Biochemist: What surface does this nanobody cover on its target, a putative conserved small protein from Congregibacter? These are the starting sequences.

Target: MADSPEREQRRADFLAQTARIPFAELQRYFAAGRLVLVSDDLDLIEVAVQLSEDNAPQFEAWLQDGLLGGVSDELATRWLVDEGMLWAVVADPWVLVQLRDAGAGAAAPDV

Nanobody: QVQLQESGGGLVQPGGSLRLSCAASGSIISNAIVGWYRQAPGKQREPVAISYTERLISYAEPVKGRFTISRDNAQNKVYLQMNSLKPEDTAVYYCWLRLFFPVSESWGQGTQVTVSS

Predicted starting complex, target first:
């Protein structure tokens, strides 16, 4: 089923602002409780789009299934030591992050 | 640690209204998921209204159109406006808050709502 032109534009906008950045540069968002870890099973941009469209049922389902969640203290410490790189996109009030790297160990969101 | 304190419960006749209030301390609610759960005697605790963001809100089907969750980020409070109350709304209502950091879940002590003629 084809997306509306408005949704395709939103996807493009989120994709354009998506960046791969060191966790160290995300620490202020982590400390503020704004950082949301997205499972490698999900498309980061699709999560951002669904948040922007106020899709509460989908967001709730992802949280319940453990596909979205917080970053644990243990994982944050590991990423600081290992200089972990994360894909990041802003979907206000959240900063969504994903480790999605074939060479890096994946971490499950902490629910 | 986060502490939640409910108020506003009580006895009300069917068709009446109540406004529940929840004061949060130990964390800022603007970055939290907040909500209300309820538990009737002999039943499981169930979600009533969850505010994932100020705009991303989920209501349980039996309360849609009758209950409204809202926030006051400046006073760090969460509200539940309950209109057109029915006897089946009788329960203990719990304020609930979830943080992504530190990853945690917090509950209030509960406030009794009784809808009876």
């Amino acid at each position: 089923m084809a997306d509306s032109p408005e949704r395709e534009q939103r996807r493009a906008d989120f994709l354009a602002q998506t960046a791969r950045i060191p966790f160290a540069e995300l620490q202020r968002y982590f400390a503020a409780g704004r950082l949301v870890l997205v499972s490698d099973d999900l498309d980061l941009i699709e999560v951002a789009v669904q948040l922007s469209e106020d899709n509460a049922p989908q967001f709730e389902a992802w949280l319940q299934d453990g596909l979205l969640g917080g970053v644990s203290d243990e994982l944050a410490t590991r990423w600081l030591v290992d200089e972990g790189m994360l894909w990041a996109v802003v979907a206000d009030p959240w900063v969504l992050v994903q480790l999605r790297d074939a060479g890096a160990g994946a971490a499950a969101p902490d629910v | 640690q986060v502490q939640l304190q409910e108020s506003g419960g009580g006895l009300v006749q069917p068709g009446g209204s109540l406004r529940l209030s929840c004061a949060a301390s130990g964390s800022i609610i603007s970055n939290a998921i907040v909500g209300w759960y309820r538990q009737a005697p002999g039943k499981q605790r169930e979600p009533v209204a969850i505010s994932y963001t100020e705009r991303l809100i989920s209501y349980a089907e039996p309360v849609k159109g009758r209950f409204t969750i809202s926030r006051d980020n400046a006073q760090n409070k969460v509200y539940l406006q309950m209109n057109s109350l029915k006897p089946e709304d009788t329960a203990v209502y719990y304020c609930w808050l979830r943080l992504f950091f530190p990853v945690s879940e917090s509950w209030g002590q509960g406030t009794q709502v009784t809808v009876s003629s």

Structural biologist: It covers a patch of helices, loops and strands, where target Phe30, Val36, Phe59, Leu63 and Trp94 offer hydrophobic surface among the charged Arg34, Asp54, Glu60 and Asp73. Numbering is sequential along each chain, with no antibody scheme. All structures and binding effects here are model predictions, and experiments might show otherwise.

Biochemist: With that nanobody as the baseline, what does Asn31Asp do in CDR1?

Structural biologist: Asn31 hydrogen-bonds to the backbone of target Ala32 and rests against Arg34. Predicted affinity falls. Aspartate forms a salt bridge with Arg34 but loses the backbone bond, probably because it cannot donate a hydrogen bond.

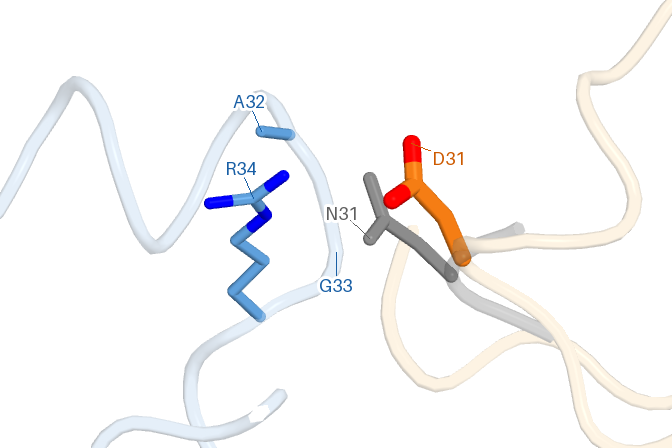
Asn31Asp beside target Ala32 and Arg34, with the old side chain gray, the new one orange and target residues blue. In every panel, a dashed line is a polar contact in that particular model; the text follows the consensus of the predictions, so the two can differ.

Biochemist: And Ser58Asp, in CDR2?

Structural biologist: Ser58 hydrogen-bonds to target Glu60. The mutation is strongly disfavored by the calculation. No reliable binding arrangement emerges, plausibly because the two carboxylates repel.

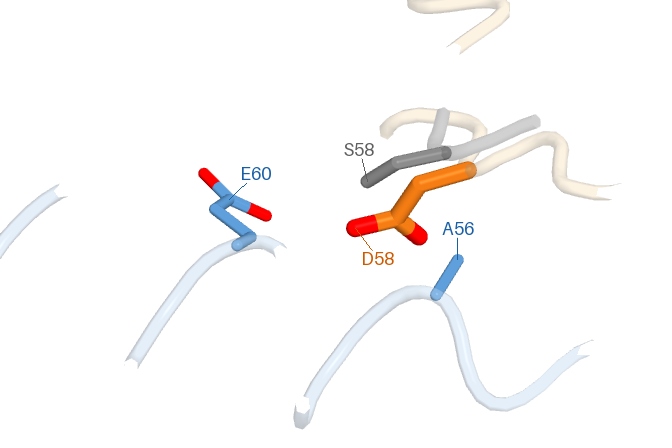
Ser58Asp with target Ala56 and Glu60.

Biochemist: What about Phe101Gln, in CDR3?

Structural biologist: The ring lies against target Phe30, Ala31 and Asp73. Replacing it with glutamine is predicted to be harmless, with little change either way. The new side chain still touches Phe30 and hydrogen-bonds to Asp73, which may offset the lost packing.

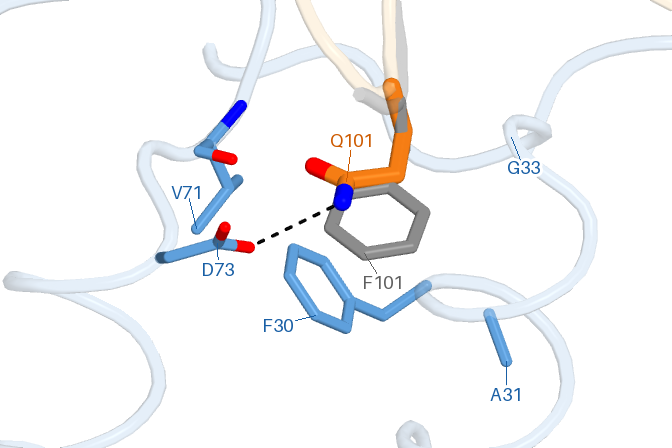
Phe101Gln with target Phe30, Ala31 and Asp73.

Biochemist: How does Tyr52Thr/Ile57Asp/Phe101Ile fare?

Structural biologist: In CDR2, Tyr52 contacts target Phe59, Glu60 and Leu63 and hydrogen-bonds to Glu60, while Ile57 only grazes target Ala56. Phe101 sits as before. This mutant is predicted to bind far more weakly. Its placement is uncertain, and although losing both rings could be costly, no single mutation can be blamed.

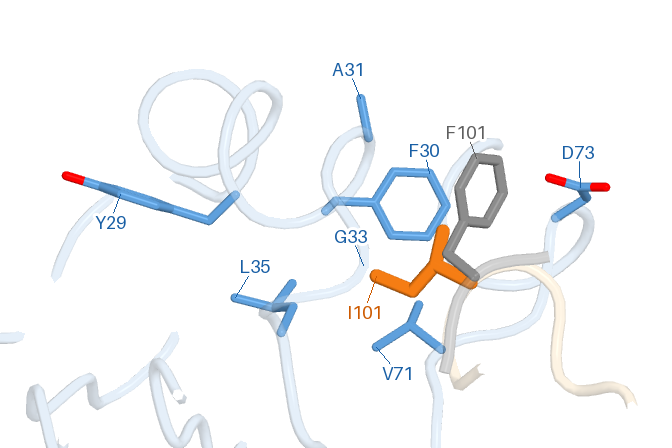
Phe101Ile near target Phe30 and Asp73, with the mutant overlaid on the baseline pose.

Biochemist: And Tyr52Val/Thr53Ile/Phe100Tyr?

Structural biologist: Next to Tyr52, Thr53 touches target Pro93 and Trp94. In CDR3, Phe100 nestles among target Val36, Leu63, Gly69, Gly70 and Trp94. The combination is predicted to destabilize the complex greatly. Without a trustworthy structure, I cannot separate the lost ring at 52 from the added bulk at 53 and 100.

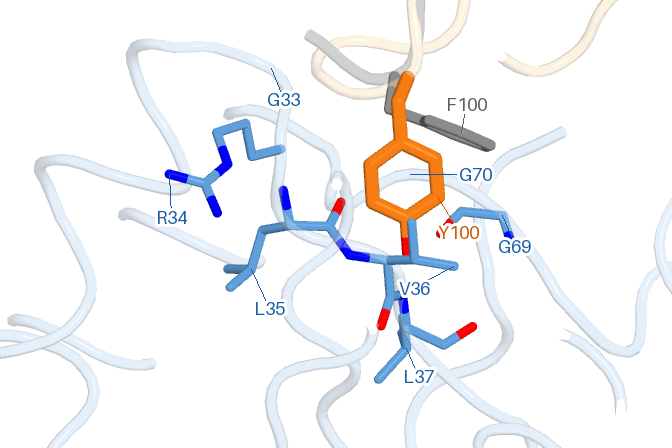
Phe100Tyr near target Val36, Gly69 and Gly70, with the mutant overlaid on the baseline pose.

Biochemist: What happens with Phe101Leu?

Structural biologist: This again replaces the ring against target Phe30, Ala31 and Asp73. Predicted affinity falls sharply, and the nanobody finds no dependable position. Leucine perhaps offers neither phenylalanine's flat face nor glutamine's hydrogen bond.

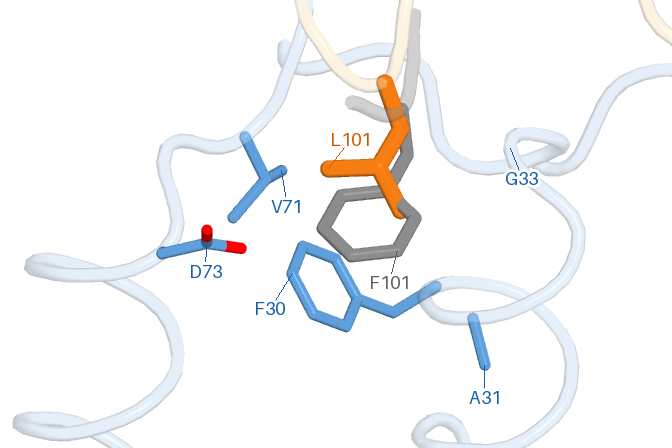
Phe101Leu with target Phe30, Ala31 and Asp73.

Biochemist: And Ile57Val?

Structural biologist: Ile57 makes only glancing contact with target Ala56. Trimming it is predicted to be harmful. Valine makes the same marginal contact, so the interface offers no explanation.

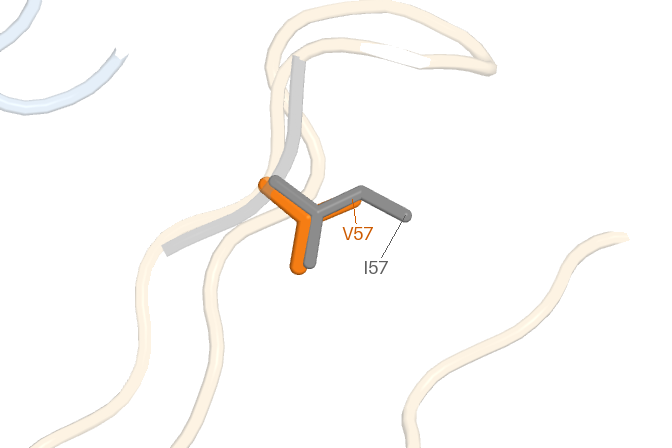
Ile57Val, with no target residue close enough to be drawn.

Biochemist: What of Ser30Arg/Arg98Tyr/Phe101Tyr?

Structural biologist: Ser30 in CDR1 has no consistent partner, Arg98 in CDR3 brushes target Leu63, Leu68, Asp110 and Val111, and Phe101 meets Phe30, Ala31 and Asp73. The mutant is predicted to bind more tightly and becomes the baseline.

Tyr101 keeps the ring's contacts and adds a hydrogen bond to target Asp73. Arg30 just reaches target Pro93, Tyr98 has no lasting contact, and nanobody Val103 leaves target Asp110. The added bond is an appealing explanation, but none of these mutations is tested alone.

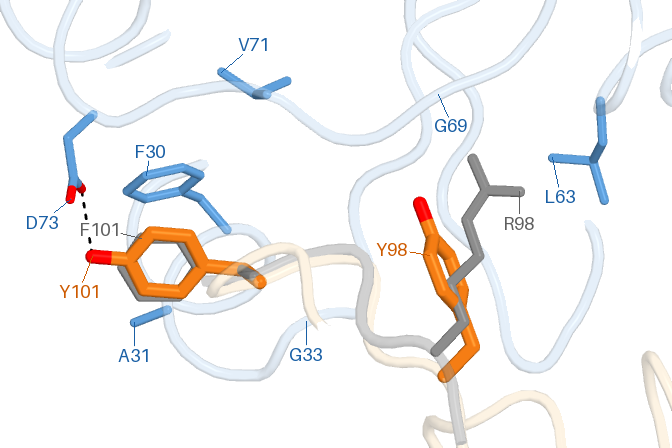
Phe101Tyr and Arg98Tyr with target Phe30, Ala31, Leu63 and Asp73.

Biochemist: From there, what does Ser58Asp/Tyr101Asn/Val103Ser do?

Structural biologist: In this baseline Ser58 skims target Ala56 and Glu60, Tyr101 bonds to Asp73, and Val103 rests on Gly70. The calculation heavily disfavors the mutant.

Asp58 sits near the like charge of target Glu60. Asn101 trades Asp73 for backbone bonds to target Arg34 and Leu35, Ser103 hardly reaches Gly70, and nanobody Phe100 gains a backbone bond to target Val71. Since Ser58Asp alone is predicted to be very harmful, repulsion probably contributes.

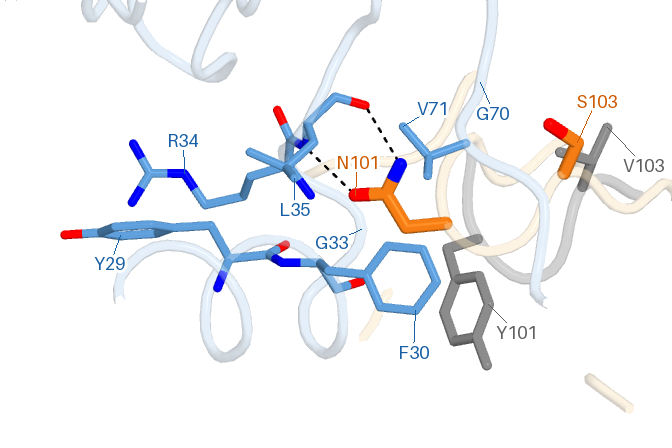
Tyr101Asn and Val103Ser with target Phe30, Arg34, Leu35 and Gly70.

Biochemist: And Leu56Pro, in CDR2?

Structural biologist: Leu56 lies across target Asp54, Asn55, Ala56 and Phe59. Proline is predicted to be very harmful. It retains only Asp54 and Ala56, and despite new contacts elsewhere, nanobody Tyr52 loses its bond to target Glu60 and its contact with Leu63. A short, rigid residue probably covers this surface poorly and may distort the loop.

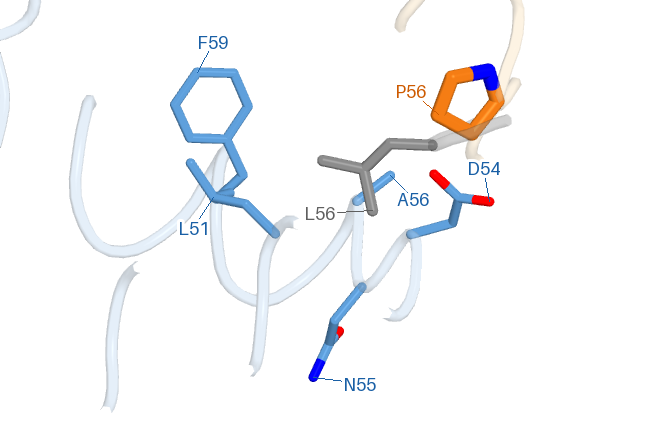
Leu56Pro with target Asp54, Asn55, Ala56 and Phe59.

Biochemist: How about Thr53Ala?

Structural biologist: Thr53 sits against target Pro93 and Trp94. Predicted affinity rises, and this mutant is the new baseline. Alanine keeps only Pro93, but nanobody Tyr52 gains a backbone hydrogen bond to target Trp94, and Leu56 now reaches target Leu51. The smaller side chain seems to let CDR2 settle closer.

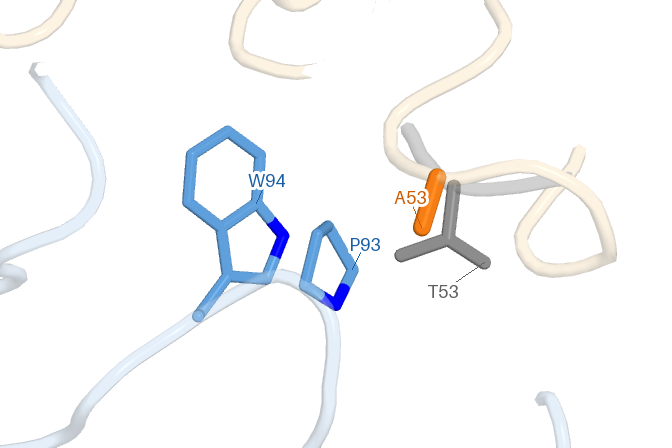
Thr53Ala with target Pro93 and Trp94.

Biochemist: What does Phe100Thr do?

Structural biologist: Phe100 occupies the hollow formed by target Val36, Leu63, Gly69, Gly70 and Trp94. The mutation is predicted to destabilize the complex severely. Threonine bonds to the backbone at target Gly33 and Val71 but loses Val36, Leu63 and Gly69. Polar bonds apparently cannot replace a buried ring here.

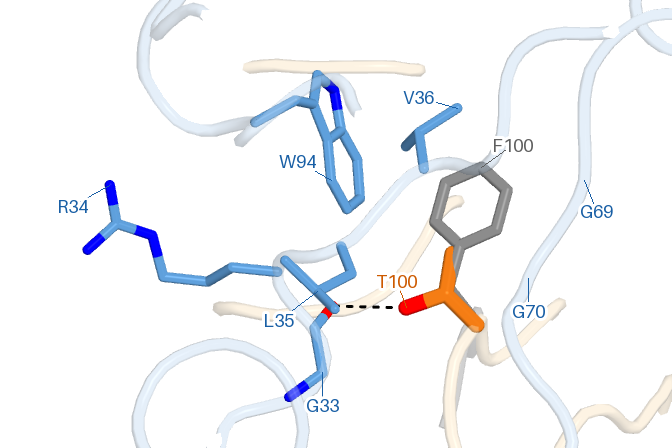
Phe100Thr with target Gly33, Val36, Gly70 and Trp94.

Biochemist: And Ile57Phe?

Structural biologist: Ile57 still scarcely meets target Ala56. This mutant is predicted to bind much more weakly. Phenylalanine gains no contact, and neighboring Leu56 loses target Leu51. As valine is also disfavored, isoleucine may support the loop's shape, though the contacts leave that open.

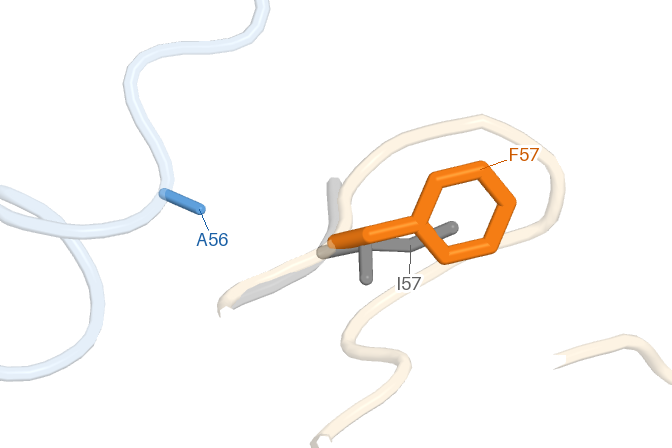
Ile57Phe with target Ala56.

Biochemist: What about Tyr52Leu?

Structural biologist: Tyr52 touches target Phe59, Glu60 and Leu63, bonding to Glu60 through its hydroxyl and to Trp94 through its backbone. Leucine is disfavored by the calculation. It contacts target Ala56 and Phe59 but makes neither bond, and nanobody Leu56 loses target Leu51, Asn55 and Phe59. New contacts elsewhere apparently fail to compensate.

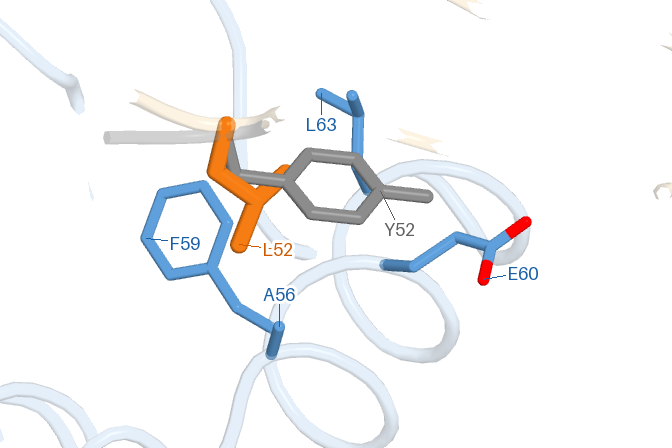
Tyr52Leu with target Ala56, Phe59, Glu60 and Leu63.

Biochemist: And Asn31Arg?

Structural biologist: Asn31 still bonds to the backbone of target Ala32 and leans on Arg34. Predicted affinity falls steeply. Arginine keeps a bond to Ala32 but loses Arg34, possibly through charge repulsion. Together with the aspartate result, this suggests that both contacts matter.

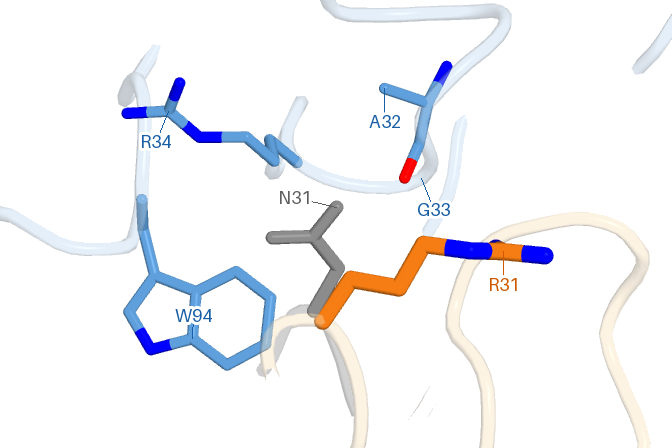
Asn31Arg with target Ala32 and Arg34.

Biochemist: How does Ser58Ala/Phe100Tyr/Tyr101Ile fare?

Structural biologist: Here Ser58 hydrogen-bonds to target Glu60, Phe100 fills its hollow, and Tyr101 lies against target Phe30 and Ala31 while bonding to Asp73. The set is predicted to be highly harmful. No convincing complex forms, so lost hydrogen bonds and crowding at 100 are only possible causes.

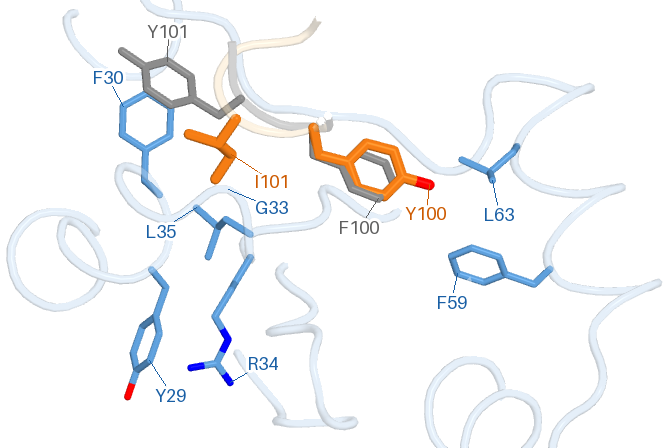
Phe100Tyr and Tyr101Ile near target Phe30, Phe59 and Leu63, with the mutant overlaid on the baseline pose.

Biochemist: What happens with Tyr52Phe?

Structural biologist: This removes the hydroxyl that bonds to target Glu60. The mutant is predicted to bind more weakly. The ring contacts target Ala56, Phe59 and Glu60, but Leu63 and both hydrogen bonds are lost, and nanobody Leu56 leaves target Leu51. The hydroxyl probably helps position the loop.

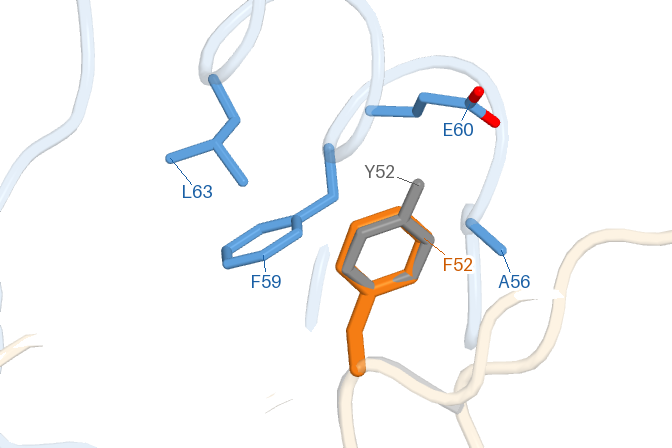
Tyr52Phe with target Ala56, Phe59, Glu60 and Leu63.

Biochemist: And Tyr52Lys?

Structural biologist: That puts a positive charge in place of the ring beside target Phe59, Glu60 and Leu63. The calculation strongly disfavors it. Lysine keeps the backbone bond to target Trp94, but bonds to the backbone of Leu51 and Glu53 instead of pairing with Glu60. The nanobody shifts, and its Leu56 loses target Asp54 and Asn55. A flexible chain seems a poor substitute for tyrosine's shape.

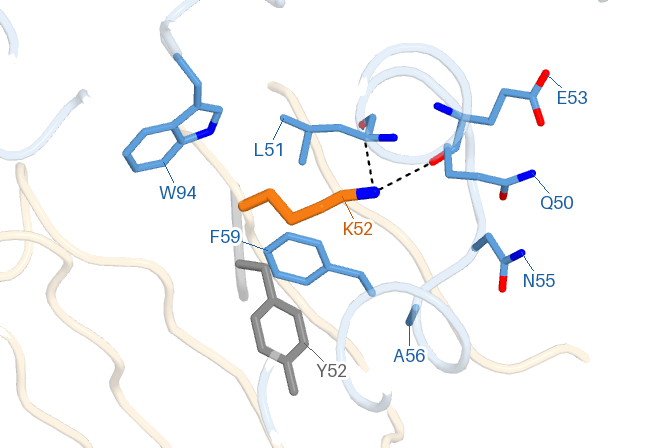
Tyr52Lys with target Leu51, Glu53, Phe59 and Trp94.

Biochemist: What does Leu56Met do?

Structural biologist: Leu56 spans target Leu51, Asp54, Asn55, Ala56 and Phe59. Methionine is predicted to stabilize the complex and is carried forward. Its partners are the same, so the contacts do not explain the gain, though a longer, unbranched chain may fit them more snugly.

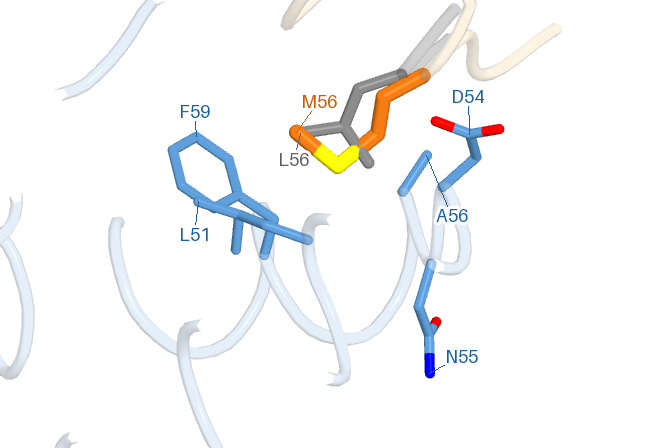
Leu56Met with target Leu51, Asp54, Asn55, Ala56 and Phe59.

Biochemist: Which design comes out best overall?

Structural biologist: The one carrying Ser30Arg/Thr53Ala/Leu56Met/Arg98Tyr/Phe101Tyr, which is predicted to bind far more tightly than the starting nanobody. Its interface is modelled with confidence, and its Arg30 now forms a salt bridge with target Asp92.

Final nanobody: QVQLQESGGGLVQPGGSLRLSCAASGSIIRNAIVGWYRQAPGKQREPVAISYAERMISYAEPVKGRFTISRDNAQNKVYLQMNSLKPEDTAVYYCWLYLFYPVSESWGQGTQVTVSS

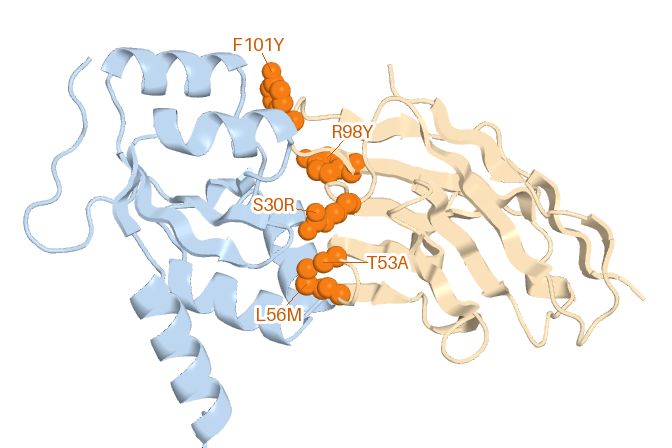
The whole final complex, with the target pale blue, the nanobody pale orange and side chains that differ from the start as orange spheres.

Biochemist: So what does this target want from a binder?

Structural biologist: The predictions favor aromatic anchors with well-placed hydrogen bonds. Nanobody Phe100 fills the hollow by target Val36, Leu63 and Trp94, and Tyr52 covers target Phe59 while bonding to Glu60. Position 101 suits a ring against target Phe30, a hydrogen-bond donor for Asp73, or both, as in tyrosine.

Around those anchors, they favor small alanine at nanobody position 53, flexible hydrophobic methionine at 56, isoleucine at 57, and neutral asparagine at 31 between target Ala32 and Arg34. Arg30 and Tyr98 are retained, but their individual worth is unknown.

They disfavor an acid at nanobody position 58 beside target Glu60, either charge at 31, proline at 56, leucine at 101, and every tested replacement of Tyr52 or Phe100. A new salt bridge or hydrogen bond is no assurance of higher predicted affinity when it costs an existing contact.